# Reshaping a nanobody against a Kribbella YezG family antitoxin

The surface this nanobody covered on its target, an antitoxin YezG family protein from Kribbella, consisted of two helical stretches and their neighbouring loops. The helices were rich in aspartate and glutamate, interspersed with leucines, arginines and a tyrosine, while the loops supplied mostly aromatic and other nonpolar side chains. All structures and binding effects described here came from computational prediction, and none was measured at the bench.

Target sequence: MDRKFALDDEGQDAAAELRYEMWQADKGTWYNADFSLTRSGGFHAEFDYDNPPFGGDVDADLLLEDQRLLPRTADQLPEWHPAARLDR

Starting nanobody: QVQLVESGGGLAKPGGSLRLSCVATGTTFSGWVLGWYRQAPGKDRELVAEIAPHAPPKYADSVKGRFTISRDDAKNAVYLQMSDLKSEDTAVYYCNIRRYSFRRPKPSEKDYWGQGTRVTVSS

Predicted structure:
């Protein structure tokens, strides 16, 4: 069976660094990631660019700061993102 | 261990210029948000300028157009070019590096600070 695992504090720090490293102009970076080990010993990662982090349990000001630091173009912002509502 | 060392402070006259430098050991700047803060006597520490890998620089309103932050990843250094200095710029200037996450800083996340370099602007 495949085994997914939750990241401890050090793993979450590494995941945050990976978000900066995976950033691409116009696309930005992912909001959620799943890391797993397969029974064959393979390592797999799945990255989610479309759904809110922590199931939406994140303050809007932190999402806006994330968009400032790790920007996406407007066409890549999900509709739920507070920056998608700031058309001025 | 991460260490930040500031240099380049000193005495300047109004209208003058100084260039501050901050060099890191024990880490690289890749993926970090780099900043300069300052603290005048009797005041709280305030952000002066900040530069992130993928965002334009951010400046305090009081220094916009006069100060420029820049980075040199090959030298593991961040700089603050200060021009048109004013007496109100007198402070100890601190280099800072930090990461950002969706949560407020966790116990395992740390900002790192230098010891500071003094800038005095006097007429």
């Amino acid at each position: 069976m495949d085994r997914k695992f939750a990241l401890d504090d050090e793993g979450q720090d590494a995941a945050a660094e990976l978000r900066y490293e995976m950033w691409q102009a116009d696309k930005g970076t992912w909001y959620n990631a799943d890391f797993s080990l397969t029974r064959s010993g393979g390592f797999h990662a799945e990255f989610d660019y479309d759904n809110p982090p922590f199931g939406g349990d994140v303050d809007a000001d932190l999402l806006l700061e994330d968009q400032r630091l790790l920007p996406r173009t407007a066409d890549q912002l999900p509709e739920w993102h507070p920056a998608a509502r700031l058309d001025r | 261990q991460v260490q930040l060392v500031e240099s380049g402070g000193g005495l300047a006259k109004p209208g003058g210029s100084l260039r501050l430098s901050c060099v890191a050991t024990g880490t690289t700047f890749s993926g970090w948000v780099l900043g300069w803060y300052r603290q005048a006597p009797g005041k709280d520490r305030e952000l002066v300028a900040e530069i992130a890998p993928h965002a334009p620089p951010k400046y305090a309103d009081s220094v916009k157009g006069r100060f420029t932050i820049s980075r040199d990843d090959a030298k593991n250094a961040v700089y603050l070019q200060m021009s048109d200095l004013k007496s109100e710029d007198t402070a100890v200037y601190y280099c800072n590096i930090r990461r950002y996450s969706f949560r407020r800083p966790k116990p395992s996340e740390k900002d790192y600070w230098g010891q500071g370099t003094r800038v005095t602007v006097s007429s």

Residues are numbered sequentially along each chain, without an antibody numbering scheme. At the start, the binder's CDR3 laid Tyr100 and Phe102 against the target, while its Arg98, Arg99 and Arg104 formed salt bridges with target Glu65, Glu17 and Asp61, respectively. From CDR2, His54 reached target Tyr20 and Trp23. A script chose the swaps, and each candidate was built on and compared with the best design so far, called the template.

## Candidate 1

With p.Lys58Leu/p.Phe102Leu, computed binding stayed about level. In CDR2, Leu58 removed a positive charge near target Arg68 but hardly reached that residue. In CDR3, Leu102 kept target Pro53 and Asp66 and added Leu62, giving up the phenyl ring's contacts with Arg19, Tyr31, Phe54, Val58 and Leu63. Reduced repulsion may have offset lost packing, though neither swap was tried alone. The template was unchanged.

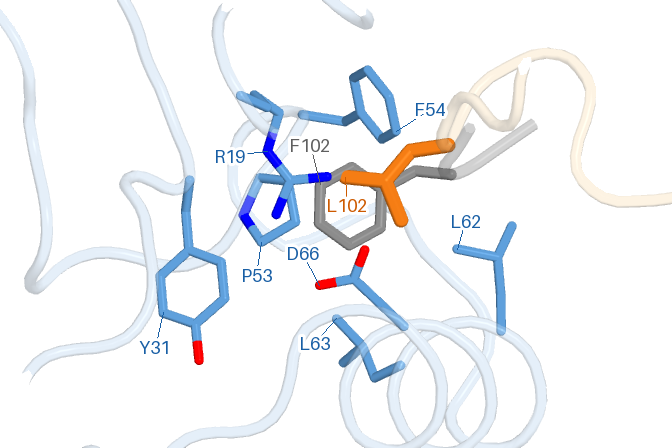
The p.Phe102Leu swap, with the old side chain gray, the new one orange and target residues including Pro53, Leu62 and Asp66 blue. The close-ups each come from a single predicted structure, whose polar contacts are dashed; the description keeps to bonds found in a majority of the models.

## Candidate 2

Computed binding went down sharply with p.Ala55Leu/p.Phe102Arg. Ala55 in CDR2 had rested on target Leu69, and binder Phe102 had occupied a largely nonpolar patch. The candidate could not be placed reliably, so crowding by leucine and a poorly accommodated arginine charge remained only possibilities.

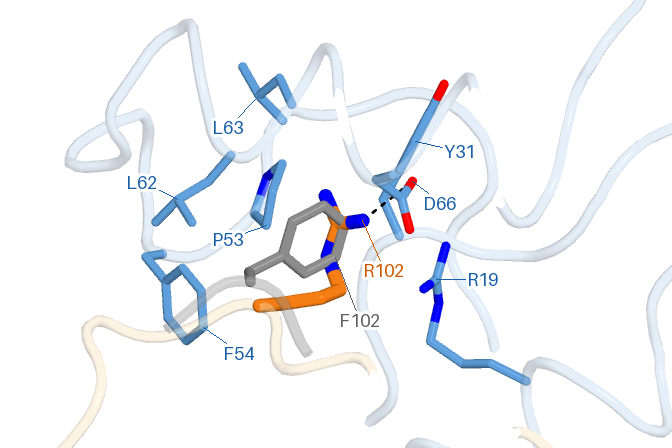
The p.Phe102Arg swap near target Arg19, Pro53, Phe54 and Asp66.

## Candidate 3

The pair p.His54Asn/p.Arg104Tyr also sent computed binding far down. Binder His54 had hydrogen-bonded to the backbone of target Tyr20 and leaned on Trp23, while binder Arg104 had paired with target Asp61 and lain against Leu62. No trustworthy complex emerged to show whether losing the ring or the charge mattered more.

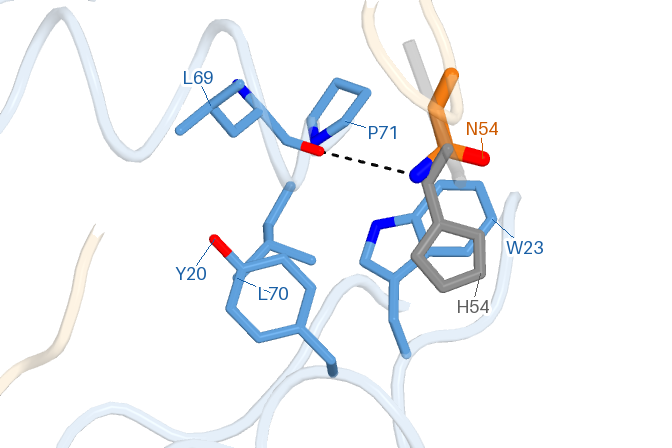
The p.His54Asn swap beside target Tyr20, Trp23 and Leu70.

## Candidate 4

After p.His54Tyr/p.Phe102Met, computed binding went down. Binder Tyr54 preserved the backbone hydrogen bond and spread across target Tyr20, Trp23 and Leu70. Binder Met102 held target Arg19, Pro53, Phe54 and Asp66 but let go of Tyr31, Val58 and Leu63. A flexible chain may have filled this patch less well than a flat ring, although the tyrosine could also have contributed.

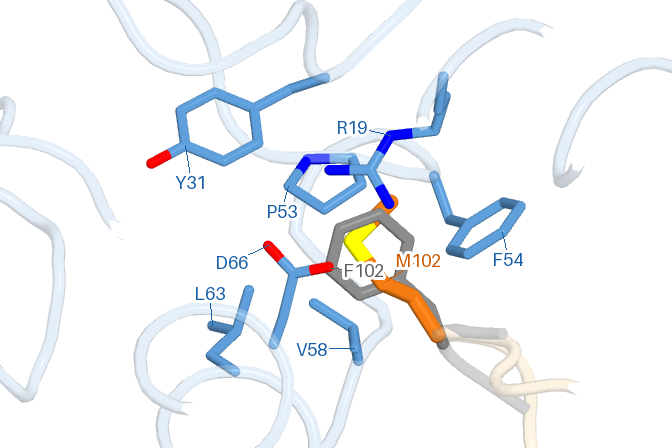
The p.Phe102Met swap among target Arg19, Phe54, Val58 and Leu63.

## Candidate 5

With p.Gly31Tyr/p.Tyr100Glu, computed binding went up. Gly31 in CDR1 had only grazed target Tyr20, whereas the new tyrosine lay against Glu17, Tyr20 and Glu21, and binder Val33 also met Tyr20. In CDR3, Glu100 kept target Leu69 but surrendered the old ring's packing against Leu62, Glu65 and Asp66 and its hydrogen bond to the Leu62 backbone. The added CDR1 surface was a plausible source of the gain, but the swaps were not separated. Both entered the template.

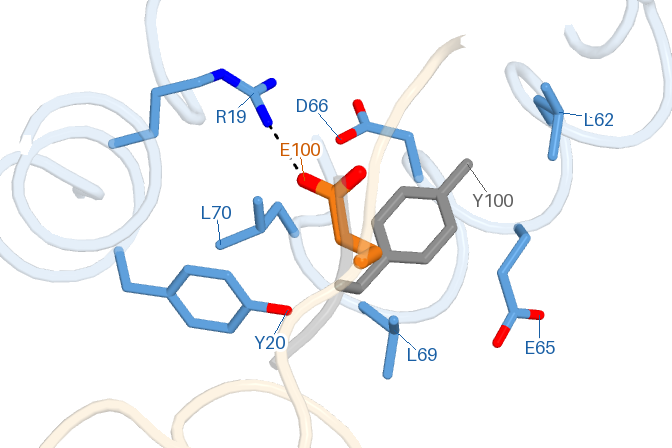
The p.Tyr100Glu swap with target Arg19, Leu62, Asp66 and Leu69.

## Candidate 6

Computed binding went down with p.Ser30Arg/p.Glu100Phe. Neither side chain at CDR1 position 30 made lasting contact. Binder Phe100 covered target Glu65 and Asp66 as well as Leu69, and binder Arg104 gained a salt bridge to target Asp13. However, binder Arg98 lost its bridge to target Glu65, and binder Val33 and Phe102 left target Leu69 and Arg19, respectively. The ring may have gained its contacts at its neighbours' expense.

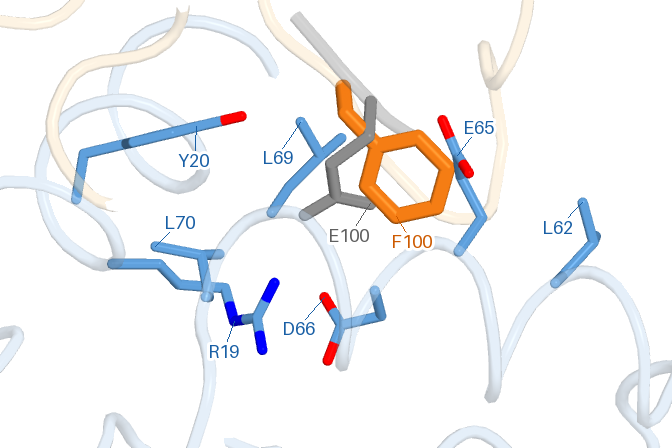
The p.Glu100Phe swap beside target Glu65, Asp66 and Leu69.

## Candidate 7

The swaps p.Val33Trp/p.Arg103His drove computed binding steeply down. Val33 in CDR1 had sat against target Tyr20 and Leu69. In the template, Arg103 in CDR3 touched target Phe54 and held Asp57 by a salt bridge and a backbone hydrogen bond. Tryptophan may have been too bulky, and mostly neutral histidine a poor partner for aspartate, but there was no dependable pose to check.

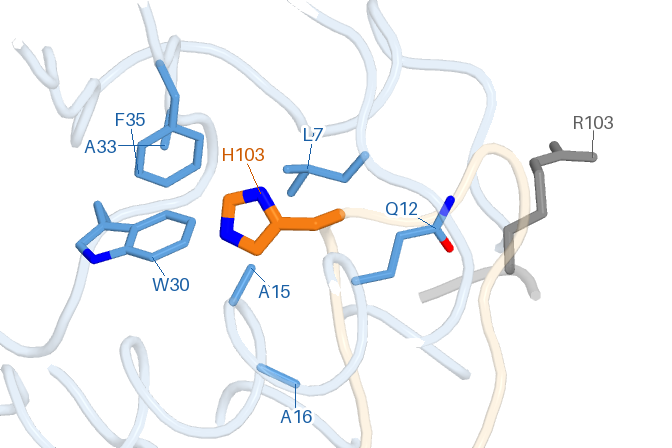
The p.Arg103His variant laid onto the earlier design's pose, with target Gln12, Ala16 and Trp30.

## Candidate 8

For p.Ala55Gly/p.Glu100Tyr, computed binding went down. Without its methyl group, binder position 55 merely brushed target Arg68, Leu69 and Pro71. The restored Tyr100 hydrogen-bonded to target Asp66 and contacted Leu69 and Leu70. As with phenylalanine, the bridge from binder Arg98 to target Glu65 disappeared, suggesting that a ring at 100 disturbed this template, though the glycine may have shared the cost.

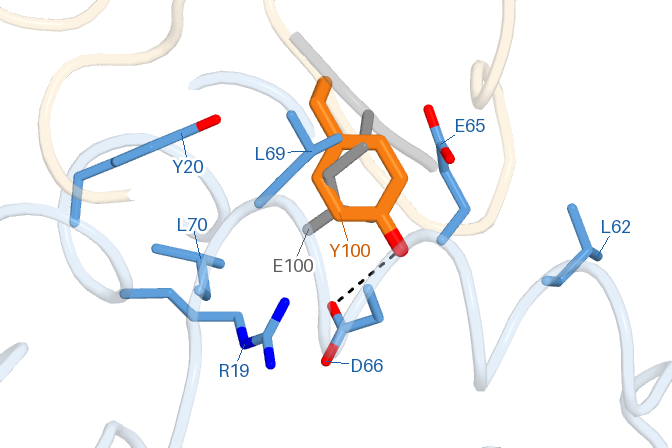
The p.Glu100Tyr swap near target Asp66, Leu69 and Leu70.

## Candidate 9

Computed binding went up with p.Pro53Leu/p.Arg103Lys. In CDR2, Leu53 touched target Tyr20 more lightly than proline had, while binder Lys103 reproduced arginine's interactions with target Phe54 and Asp57. Binder Arg104 gained a salt bridge to target Asp59, but binder Val33 and Arg99 lost some packing. The contacts at the swapped positions did not explain the improvement. Both swaps were carried forward.

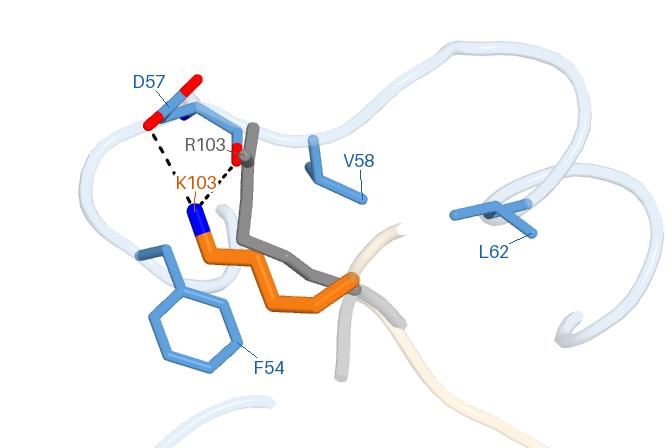
The p.Arg103Lys swap beside target Phe54 and Asp57.

## Candidate 10

With p.Tyr31Asn/p.Arg104Tyr, computed binding went a long way down. Binder Asn31 still met target Glu17 and Tyr20 but no longer Glu21. Binder Tyr104 settled on target Phe54, abandoning Leu62 and the salt bridges to Asp59 and Asp61. Removing a positive charge from beside those acids was probably costly, consistent with candidate 3, although both carried a second swap.

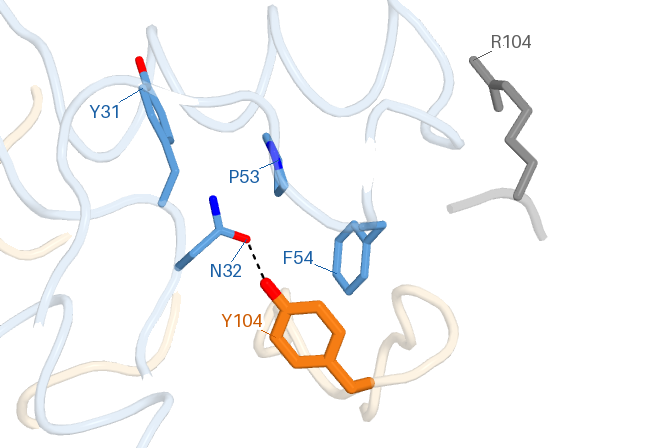
The p.Arg104Tyr swap near target Pro53 and Phe54, with the old binder laid onto the new pose.

## Candidate 11

On its own, p.Ser30Arg moved computed binding up. Serine had made no stable contact from CDR1, and arginine only skimmed target Glu21, while binder Leu53 settled against target Tyr20. Such light contact hardly explained the gain, though attraction to the acidic helix may have helped. The result also pointed to Phe100 as the likelier liability in candidate 6. Arg30 joined the template.

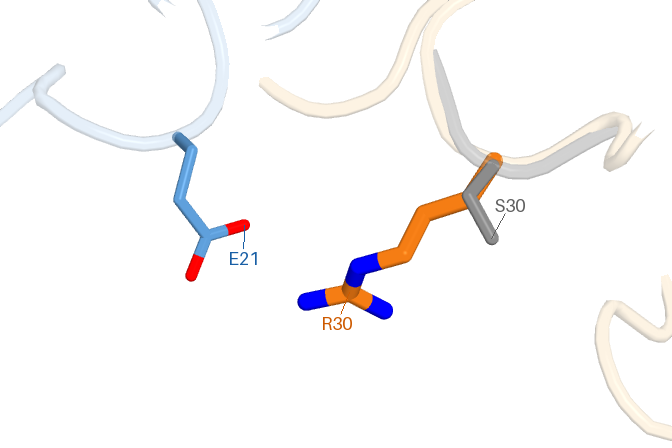
The p.Ser30Arg swap with target Glu21.

## Candidate 12

Computed binding went down heavily after p.Leu53Phe/p.Phe102Lys. Binder Leu53 had rested on target Tyr20, and binder Phe102 on target Arg19, Pro53, Phe54, Val58, Leu63 and Asp66. As when arginine occupied 102, no convincing arrangement was found. A charge in that patch was a reasonable suspect, but the larger ring at 53 could not be excluded.

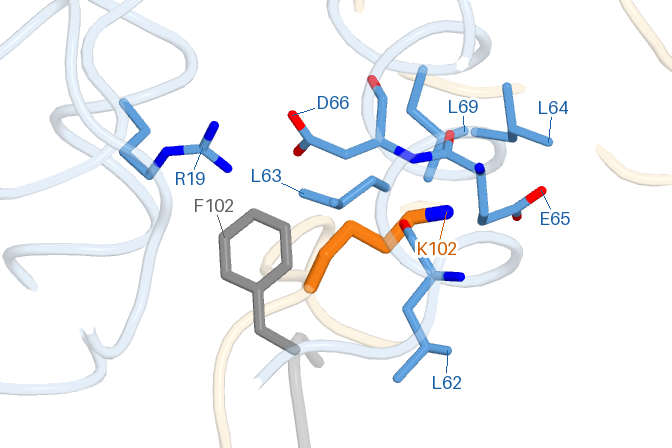
The p.Phe102Lys variant laid onto the earlier design's pose, with target Arg19, Leu63 and Asp66.

## Candidate 13

The single swap p.Phe102Asp took computed binding far down. Aspartate kept none of the ring's contacts, and the binder shifted. Its Arg99 and Arg104 lost salt bridges to target Asp13 and Asp59, respectively, and its His54 left target Leu70. Here position 102 was isolated: a short carboxylate presumably suited neither the nonpolar patch nor the nearby target Asp66.

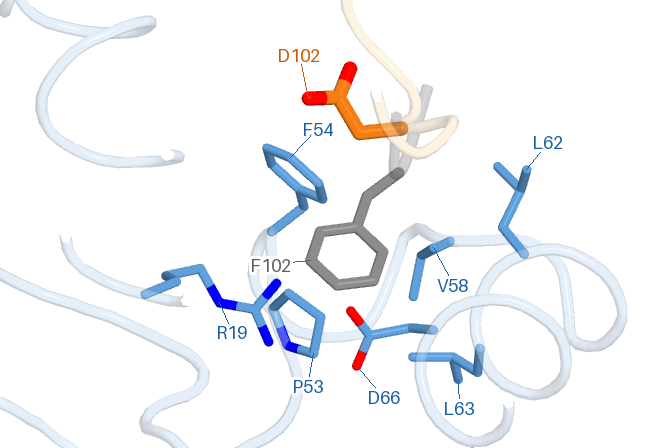
The p.Phe102Asp swap with target Phe54, Val58, Leu63 and Asp66.

## Candidate 14

With p.Tyr31Phe/p.Phe102Gly, computed binding again went sharply down. Binder Phe31 retained its packing but lacked the hydroxyl group, losing the template's hydrogen bond to target Glu21. Binder Gly102 scarcely reached target Leu62, and binder Arg104 parted from target Asp59 and Asp61. Emptying the patch and loosening CDR3 seemed the larger disturbance.

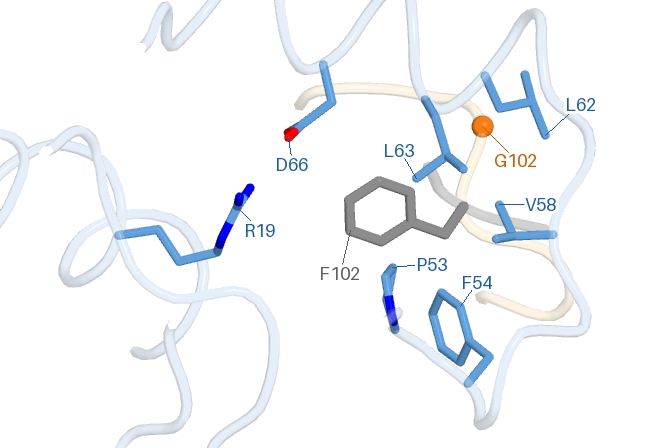
The p.Phe102Gly swap near target Pro53, Phe54 and Leu62.

## Candidate 15

The combination p.Tyr31Thr/p.Arg99Val brought computed binding down by a wide margin. Binder Thr31 kept target Tyr20 and Glu21 but lost Glu17. In CDR3, Arg99 had bridged target Asp13 and Glu17 while lying on Ala16; short, neutral valine made no persistent contact. Both swaps thus withdrew from the same helix, and a new bridge from binder Arg30 to target Glu21 evidently did not compensate.

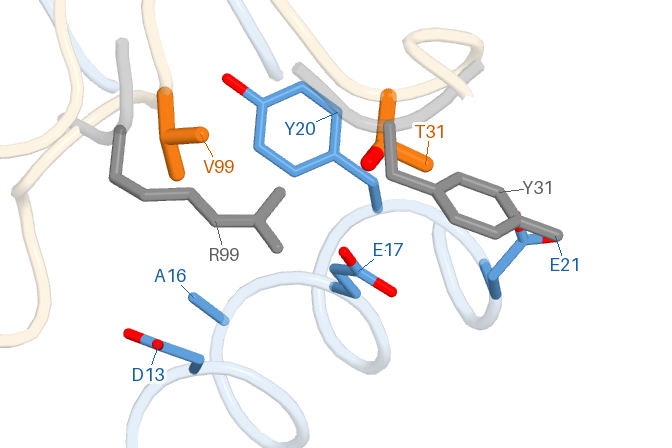
The p.Tyr31Thr/p.Arg99Val swaps with target Asp13, Glu17, Tyr20 and Glu21.

## Candidate 16

Computed binding went down with p.His54Arg/p.Phe102Trp. Binder Arg54 matched histidine's contacts. Binder Trp102 kept much of the patch and hydrogen-bonded to the backbone of target Tyr31, but exchanged Val58 and Leu63 for Leu62. Nearby, binder Glu100 came away from target Asp66 and Leu69, and binder Lys103 left target Phe54 for Asp9 and Gln12. The larger ring may have displaced its neighbours, although its effect was not isolated.

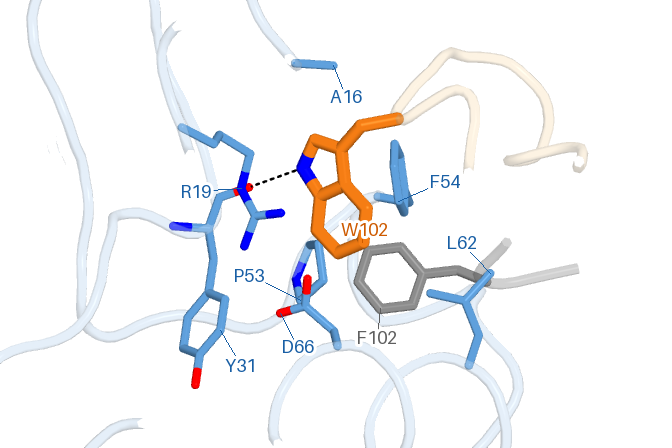
The p.Phe102Trp swap near target Arg19, Tyr31 and Phe54, with the old binder laid onto the new pose.

## Candidate 17

After p.His54Met/p.Arg104Asp, computed binding went steeply down. Binder Met54 retained only target Trp23, losing the hydrogen bond to the Tyr20 backbone. Binder Asp104 gave up target Asp59, Asp61 and Leu62 for a glancing contact with Gln12. The pose moved, and binder Glu100 lost its salt bridge to target Arg19. Repulsion from the acids that arginine had engaged was a likely contributor.

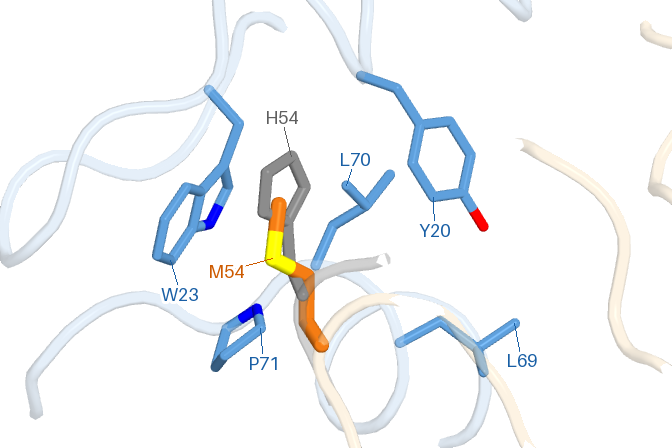
The p.His54Met swap beside target Tyr20, Trp23 and Leu70.

## Candidate 18

With p.Tyr31Trp/p.Glu100Asp, computed binding went down. Binder Trp31 preserved tyrosine's packing and its hydrogen bond to target Glu21. The shorter binder Asp100 hydrogen-bonded to target Tyr20 but lost the bridge to Arg19 while staying near Asp66, and binder Phe102 slipped off target Phe54 and Val58. Aspartate may have kept the acid's repulsion without its compensating ion pair.

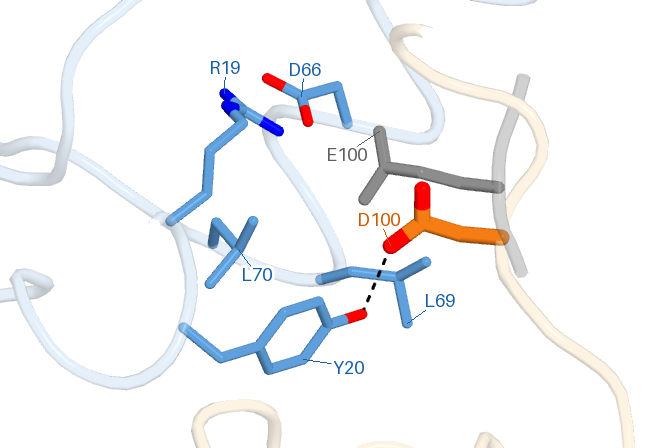
The p.Glu100Asp swap among target Arg19, Tyr20, Asp66 and Leu69.

## The resulting design

Candidate 11 was the best overall, carrying p.Ser30Arg/p.Gly31Tyr/p.Pro53Leu/p.Tyr100Glu/p.Arg103Lys. Its computed binding was far above that of the starting nanobody, and its interface was predicted with confidence.

Final sequence: QVQLVESGGGLAKPGGSLRLSCVATGTTFRYWVLGWYRQAPGKDRELVAEIALHAPPKYADSVKGRFTISRDDAKNAVYLQMSDLKSEDTAVYYCNIRRESFKRPKPSEKDYWGQGTRVTVSS

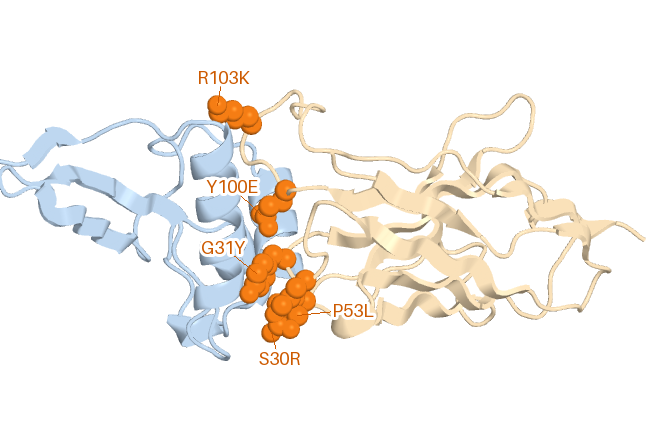
The whole final complex, with the target pale blue, the binder pale orange and the side chains that differ from the start as orange spheres.

## What this target wants from a binder

The predictions favored phenylalanine at binder position 102, set against target Pro53, Phe54, Val58 and Leu63 and flanked by Arg19 and Asp66. Around it they favored positive CDR3 side chains facing the target's acids: Arg98 at Glu65, Arg99 at Asp13 and Glu17, and Arg104 at Asp59 and Asp61. Binder Glu100 supplied the opposite charge for target Arg19, and binder Lys103 rested on target Phe54.

Around target Tyr20, the favored binder had Tyr31, offering both a ring and a hydrogen bond to target Glu21, along with Leu53 and a His54 that engaged the target backbone. Binder Arg30, at the rim, was the only gain traced to a single swap.

The clearest thing to avoid was aspartate at binder position 102. On the weaker evidence of paired swaps, the predictions also disfavored glycine or a positive charge there, losing arginine at 99 or 104, small side chains at 31, tryptophan at 33, and replacing Glu100 with a ring or a shorter acid.